Reading a Helical Binder's Interface with Ribosomal RNA Small Subunit Methyltransferase G

The target is ribosomal RNA small subunit methyltransferase G from Propionibacteriaceae; the chain shown may be one domain of it.

Target sequence: MDADPAGYFGSESTRIQHYVDLLLSRGIDWGLIGPREGERIWERHILNSVALAPLIPEGATVVDVGSGAGLPGIPLALLRPDLSVTLVESMARRSVFLRGAVEELELGTRVSVARVRAEEHHGRYDRVVSRAVAAVPRLLDWCVPLCAQGGRVVALKGSSVREDLAQAGDEVRKWKLHTEVHQLEVPVSGEVSWALEAWRR
Starting binder, the first parent sequence: MLTEEEEEKKFRKFVKEMFRGSAPRYARSQGIPEEEARRLIEKYLKKFEERSKGEKDQDKIADIYYNVALEFKKEVRRRR

The structures and binding effects described here are all computed; none has been measured.

1. What does R25K do near the end of the binder's helix 1? In the parent sequence, R25 lies against target E104 and forms a salt bridge with target E106. The replacement keeps the positive charge but changes the side chain that carries it.

Result: The replacement is predicted to be neutral, and the parent sequence stays as it is. K25 keeps the salt bridge with E106, touches both E104 and E106, and adds a hydrogen bond from its side chain to the backbone of E104. The likely reason for the small effect is that lysine, like arginine, offers a positive charge to this acidic patch.

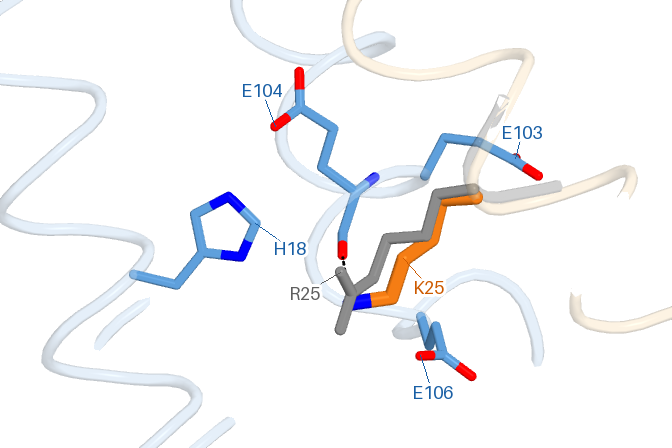
Close-up of R25K, with the old side chain in gray, the new one in orange and target residues H18, E103, E104 and E106 in blue. Dashes in these pictures mark polar contacts in a single prediction; a bond that most other predictions lack is treated as absent in the text.

2. How does K13R, earlier on helix 1, affect binding? K13 rests against target W30, a large aromatic residue. Arginine is also long and positively charged, but has a broader, flatter head group.

Result: Predicted affinity is essentially unchanged, so K13 remains in the parent sequence. R13 still lies against W30. The simplest inference is that either long, basic side chain can share this edge of the interface with the tryptophan.

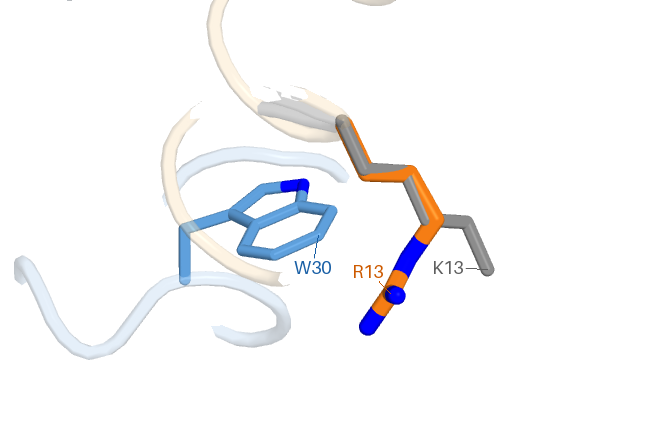
Close-up of K13R beside target residue W30.

3. Can position 22 on helix 1 carry an acid, as in S22E? The parent's S22 is a small, polar residue that touches target E103. Glutamate is larger and negatively charged.

Result: The predicted effect is strongly negative, and the variant is set aside. E22 forms a salt bridge with target R99, but the whole binder shifts in its modelled pose. F11 gives up target A92 for W30 and V96, F14 gains target R26, and both K10 and K13 lose W30. A probable reason is repulsion between the new negative charge and nearby E103, which the salt bridge does not make up for.

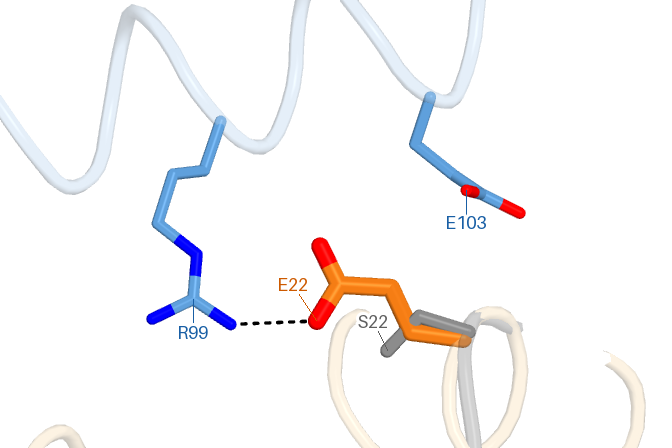
Close-up of S22E, with the old binder laid onto the new pose and target residues R99 and E103 drawn.

4. What changes with K73H on helix 3? K73 forms a salt bridge with target E103. Histidine is shorter than lysine and has an aromatic ring that can still take part in hydrogen bonding.

Result: The replacement is predicted to be beneficial, by a plain margin. H73 is carried forward, and the design containing it becomes the parent sequence. It exchanges the salt bridge for a hydrogen bond to E103. Meanwhile S22, on helix 1, also hydrogen-bonds to E103 and gains contact with target G100 and E104. It may be that the shorter histidine lets both helices share E103, though this is an inference from the contacts.

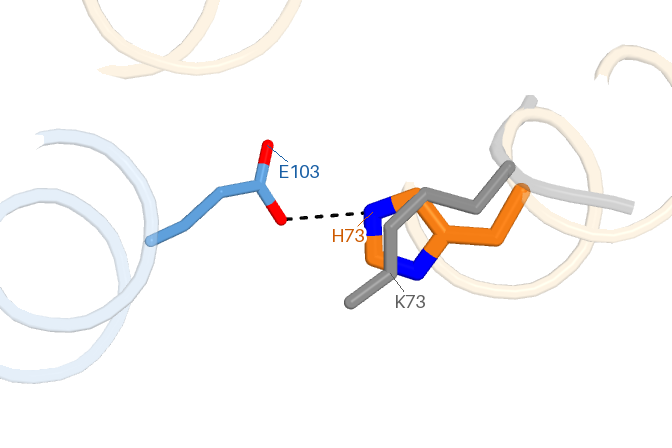
Close-up of K73H beside target residue E103.

5. What follows from a variant that pairs E17D on helix 1 with Y66T on helix 3? E17 touches target R26 and hydrogen-bonds to target W30. Y66 lays its aromatic side chain against target R99. The first replacement keeps the acid but shortens it; the second removes the ring.

Result: Predicted affinity falls sharply, and the parent sequence keeps E17 and Y66. D17 has only marginal contact with R26 and no longer hydrogen-bonds to W30, while T66 hardly reaches R99. Contacts from K13 to W30, F14 to target L32 and Y26 to E103 disappear as well. Both new side chains are probably too short for their partners, but the pair was tried together, so the blame cannot be divided.

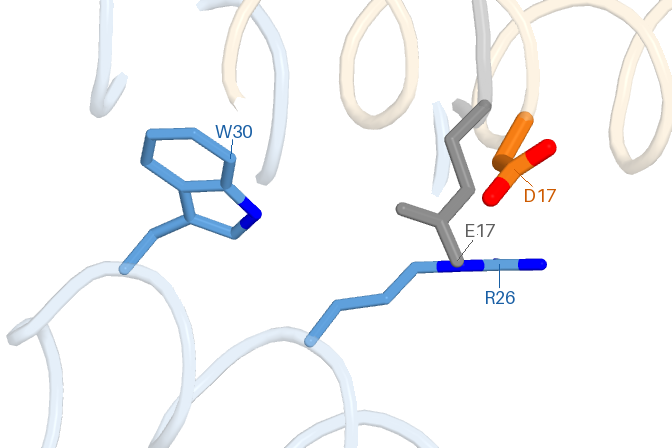
Close-up of E17D with target residues R26 and W30.

6. How does the interface respond to E7R on helix 1 together with Y65F on helix 3? E7 has no steady contact with the target. Y65 lies against target V96. One replacement reverses a charge, and the other removes only a hydroxyl group.

Result: The combined replacements are predicted to be strongly deleterious, and neither is kept. The model no longer places the binder with confidence, so the new contacts of R7 and F65 cannot be read reliably. The contacts alone do not explain the failure. This variant cannot show which replacement matters more.

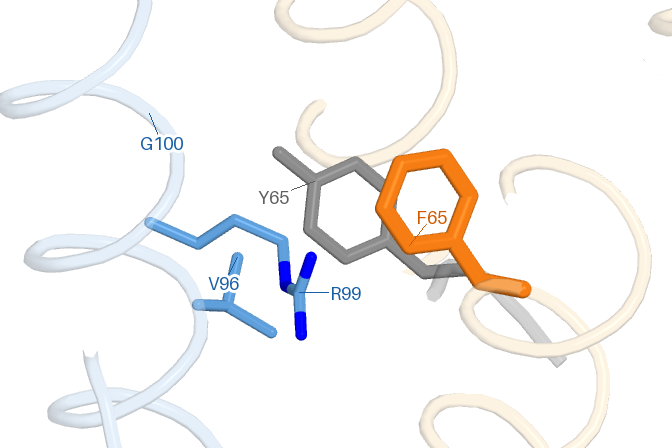
Close-up of Y65F with target residues V96, R99 and G100.

7. Do the lysines near target W30 need to stay as they are? This variant combines K10A and K13R, both on helix 1. K10 and K13 each lie against W30. Alanine removes most of the side chain at position 10, while arginine preserves length and charge at position 13.

Result: The predicted effect is neutral, and the parent sequence retains both lysines. A10 has little contact left with W30, but R13 still covers it. One reading is that neighboring residues support W30 well enough for the long side chain of K10 to be dispensable, at least when position 13 is arginine.

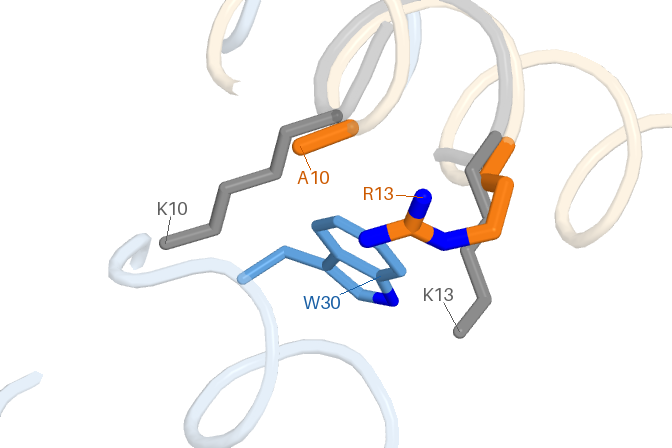
Close-up of K10A and K13R around target residue W30.

8. What if the aromatic group moves from position 26 to position 22? The variant carries S22Y and Y26N, both on helix 1. S22 touches target G100, E103 and E104 and hydrogen-bonds to E103. Y26 also lies against E103.

Result: The predicted effect is negative, and the parent sequence keeps S22 and Y26. Y22 touches the same target residues but loses the hydrogen bond to E103, as does H73. N26 hardly meets E103, and A62 loses target A92. R25 trades E104 for E106, while E7 gains a salt bridge with target R93. A bulky ring at 22 may crowd the space that serine fits, and asparagine lacks the aromatic surface of Y26; the paired test cannot separate these effects.

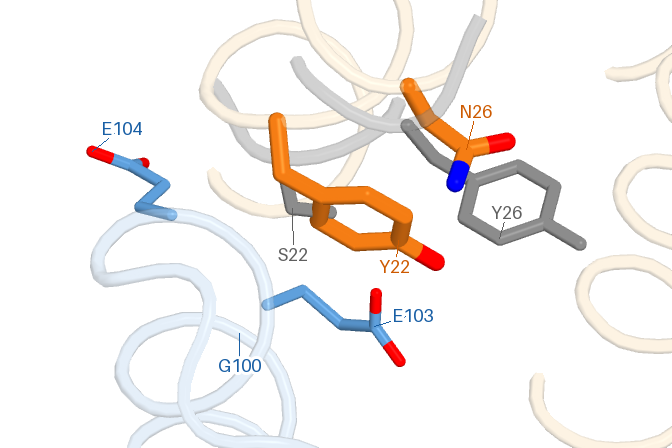
Close-up of S22Y and Y26N with target residues G100, E103 and E104.

9. How much freedom is there at positions 14 and 59? The variant joins F14W on helix 1 to D59S on helix 3. F14 sits among target W30, L32, R93, V96 and F97. D59 forms a salt bridge with target R115 and also hydrogen-bonds to it through its own backbone.

Result: Predicted affinity drops by a large amount, so F14 and D59 stay. W14 keeps W30 and R93 but loses L32, V96 and F97. S59 retains hydrogen bonding to R115 without the salt bridge, because serine carries no charge. M18 gains W30, while K10 and K13 lose it and E17 loses R26. Tryptophan's larger ring system probably fits the pocket less well, but the loss of charge at 59 may contribute too.

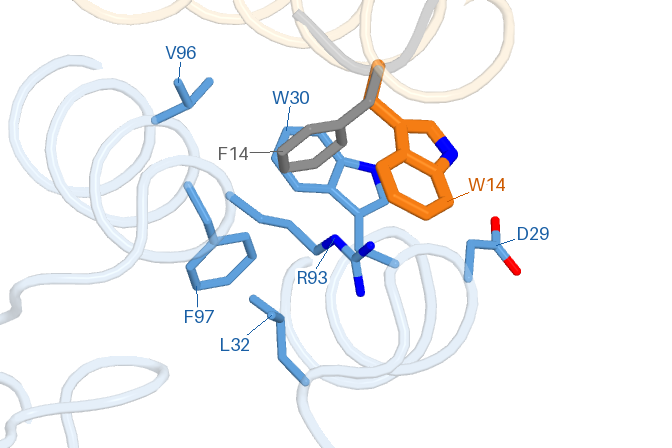
Close-up of F14W with target residues D29, W30, L32, R93, V96 and F97.

10. Is there room for a side chain at position 21, as in G21A? G21 lies on helix 1 and makes only slight contact with target R26 and E104. Alanine adds a single methyl group.

Result: The replacement is predicted to be strongly deleterious, and glycine stays in the parent sequence. A21 presses against E104, while K13 loses W30, F14 loses L32 and E17 loses R26. The gain of a salt bridge between E7 and R93 does not rescue the variant. This suggests a close approach between helix and target, where even a small added group disturbs the neighboring contacts.

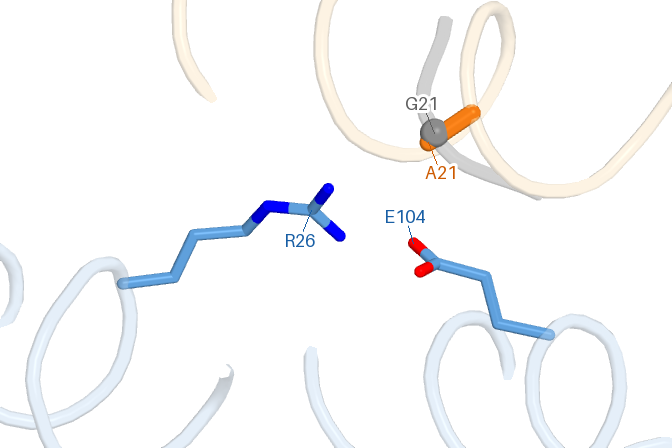
Close-up of G21A with target residues R26 and E104.

11. What does Q58L do on helix 3? Q58 only grazes target A92. Leucine is similar in size but nonpolar, so the replacement trades a polar side chain for a greasy one.

Result: The predicted effect is strongly negative, and Q58 remains. L58 itself has only faint contact with A92 and R93. Elsewhere, K13 loses W30, F14 loses L32 and E17 loses R26, while E7 gains a salt bridge with R93. The local contacts do not explain so large a fall; loss of a polar group at the edge of the interface is a possible factor, no more.

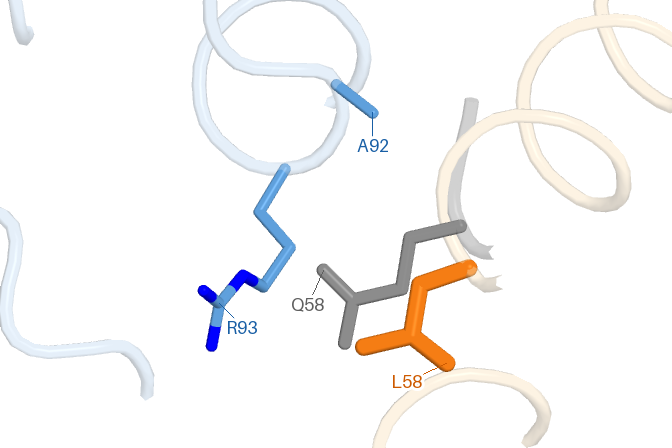
Close-up of Q58L with target residues A92 and R93.

12. Does the hydroxyl of Y65 matter when Y65F is made alone? Y65, on helix 3, lies against target V96. Phenylalanine keeps the aromatic ring and drops the polar group.

Result: Predicted affinity holds steady, and the parent sequence keeps Y65. F65 still lies against V96, which suggests that the ring supplies most of what this position needs. Y65F alone therefore does not account for the failure of the earlier pair with E7R. Suspicion shifts to E7R, or to the combination, although E7R has not been isolated.

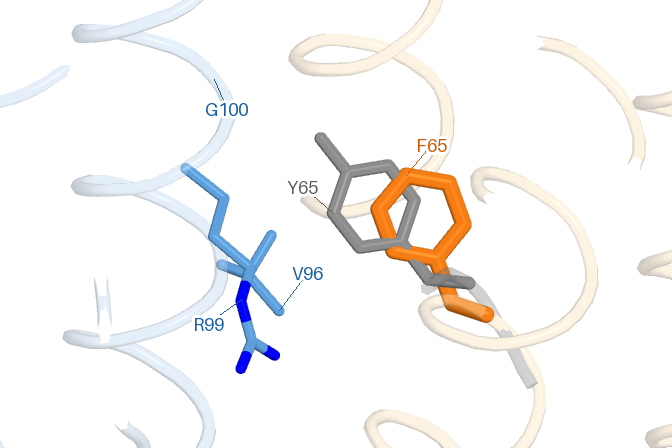
Close-up of Y65F, made alone, with target residues V96, R99 and G100.

13. How does position 21 respond to proline, in G21P? G21 still makes only slight contact with target R26 and E104. Proline is bulkier than glycine and has a rigid ring tied into the backbone.

Result: The replacement is predicted to be strongly deleterious, and G21 stays. P21 presses against E104, while F14 loses L32, E17 loses R26 and S22 loses its hydrogen bond to E103. As with alanine, the likely problem is added bulk where the helix runs close to the target; proline's rigidity may add to it.

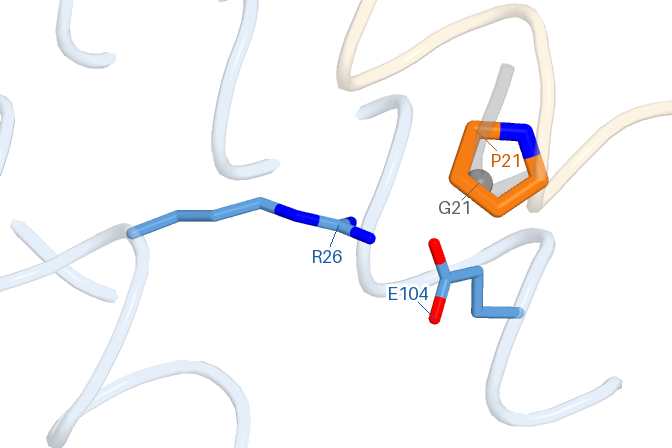
Close-up of G21P with target residues R26 and E104.

14. Can flexible methionines replace rings at positions 14 and 73? The variant combines F14M on helix 1 with H73M on helix 3. F14 touches target W30, L32, R93, V96 and F97, and H73 hydrogen-bonds to target E103.

Result: The predicted effect is strongly negative, and F14 and H73 are retained. The binder shifts in the model. M14 keeps only W30, and M73 loses E103 and has slight contact with R99. M18 gains W30, and Y66 gains target S95 and V96, but K10 and K13 lose W30 and V15 loses V96. Methionine cannot supply phenylalanine's aromatic ring or histidine's hydrogen bond, which may explain the fall, though the two losses are not separable.

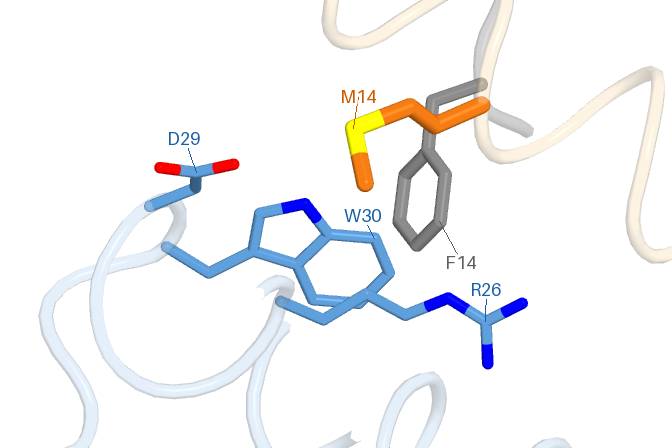
Close-up of F14M, with the old binder laid onto the new pose and target residues R26, D29 and W30 drawn.

15. What happens when two basic residues on helix 1 give way to E13 and T25? The variant carries K13E and R25T. K13 lies against target W30, and R25 against target E104. One replacement reverses the charge; the other leaves a small, neutral, polar side chain.

Result: Predicted affinity rises plainly. Both replacements are carried forward, joining H73 in the new parent sequence. E13 has only marginal contact with W30, T25 touches both E104 and E106, and Y65 gains R99. Threonine may fit against the acidic residues without needing a charge of its own, but the contacts do not fully explain the gain, and the pair does not show which replacement drives it.

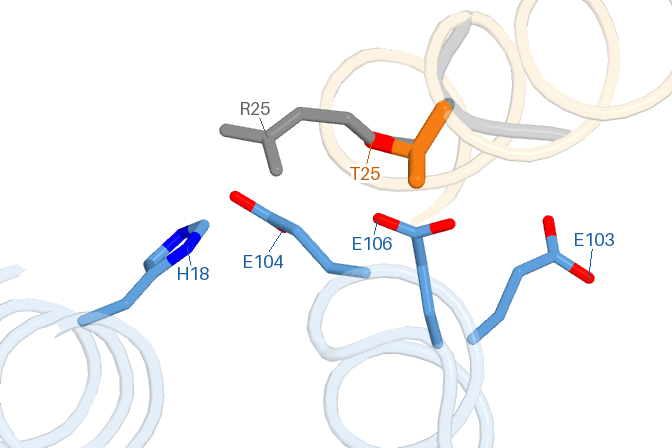
Close-up of R25T with target residues H18, E103, E104 and E106.

16. Does the parent sequence accept T25K on helix 1 with D63Q on helix 3? T25 touches target E104 and E106. D63 forms a salt bridge with target R115. The variant adds a positive charge at one position and removes a negative charge at the other.

Result: The combined effect is predicted to be strongly deleterious, and T25 and D63 stay. K25 touches E104 but no longer E106, Q63 hardly meets R115, and S22 loses its hydrogen bond to E103. Loss of the D63 salt bridge is a plausible cause, since neutral glutamine cannot replace it, but the contribution of K25 remains unresolved.

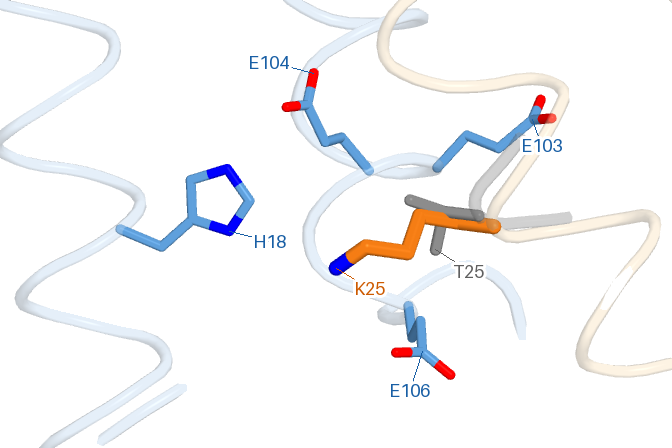
Close-up of T25K with target residues H18, E103, E104 and E106.

17. Does the acid at position 13 matter, as tested by E13M? E13, on helix 1, has only marginal contact with target W30. Methionine is of similar length but uncharged and nonpolar.

Result: The replacement is predicted to be neutral, and E13 stays in the parent sequence. M13 also has only marginal contact with W30. Position 13 probably sits far enough toward the edge that neither the acid's charge nor methionine's greasy surface counts for much.

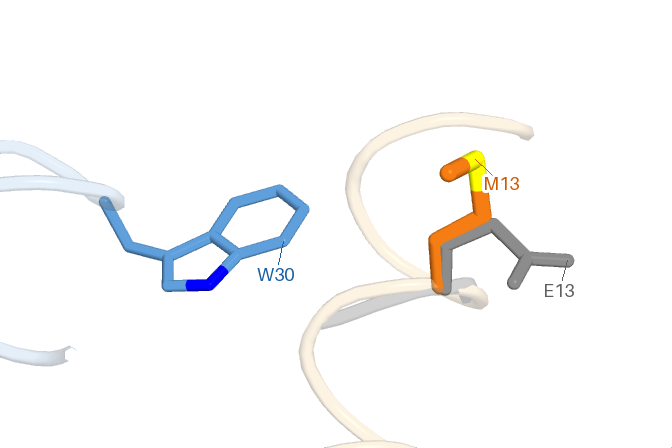
Close-up of E13M beside target residue W30.

The best design overall is the parent sequence that carries K13E, R25T and K73H. Its predicted affinity is far better than that of the starting binder, and its modelled interface is confident.

Final binder: MLTEEEEEKKFREFVKEMFRGSAPTYARSQGIPEEEARRLIEKYLKKFEERSKGEKDQDKIADIYYNVALEFHKEVRRRR

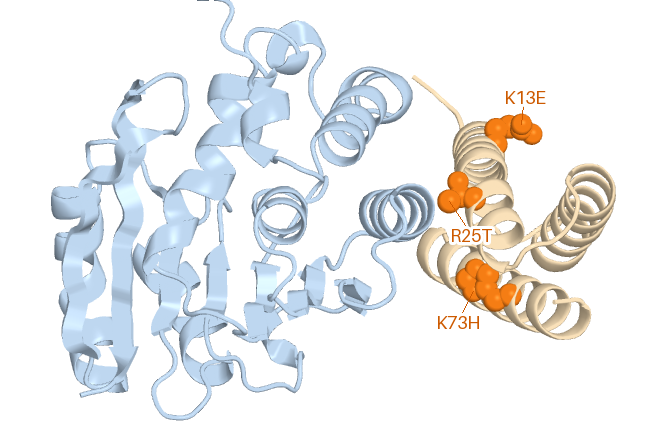
The whole final complex, with the target in pale blue, the binder in pale orange and the side chains that differ from the start as orange spheres.

What does this target want from a binder? The predictions favor an aromatic center on helix 1: F14 set among target W30, L32, R93, V96 and F97, with F11, V15 and M18 adding nonpolar contact around it. Both replacements of F14 do badly, though each came with a second change. G21 should stay glycine, since alanine and proline, each tried alone, are both predicted to be costly.

Near target E103 and E104, the predictions favor a small, polar S22 and discourage an acid there. A bulky tyrosine at 22 also looks unfavorable, but it was tried only alongside the loss of Y26. H73 suits E103 better than lysine does. At 25, arginine and lysine are interchangeable in the starting binder, while threonine belongs to the best design; its separate contribution is unknown.

On helix 3, acids at 59 and 63 suit the positive charge of target R115, and losing either is discouraged, with the caution that both were tested in pairs. Position 65 needs an aromatic ring but not its hydroxyl. Y66 against R99, and E17 near R26 and W30, look worth keeping, though their replacements were tested only together. Q58 is also best left alone, for reasons the contacts do not make clear.

Position 13 is the most forgiving: basic, acidic and nonpolar side chains all appear in variants that hold or improve predicted affinity. K10 also tolerates trimming when R13 is present. The predictions therefore favor making changes at this edge, and protecting the aromatic center, the tight glycine and the charges that face R115.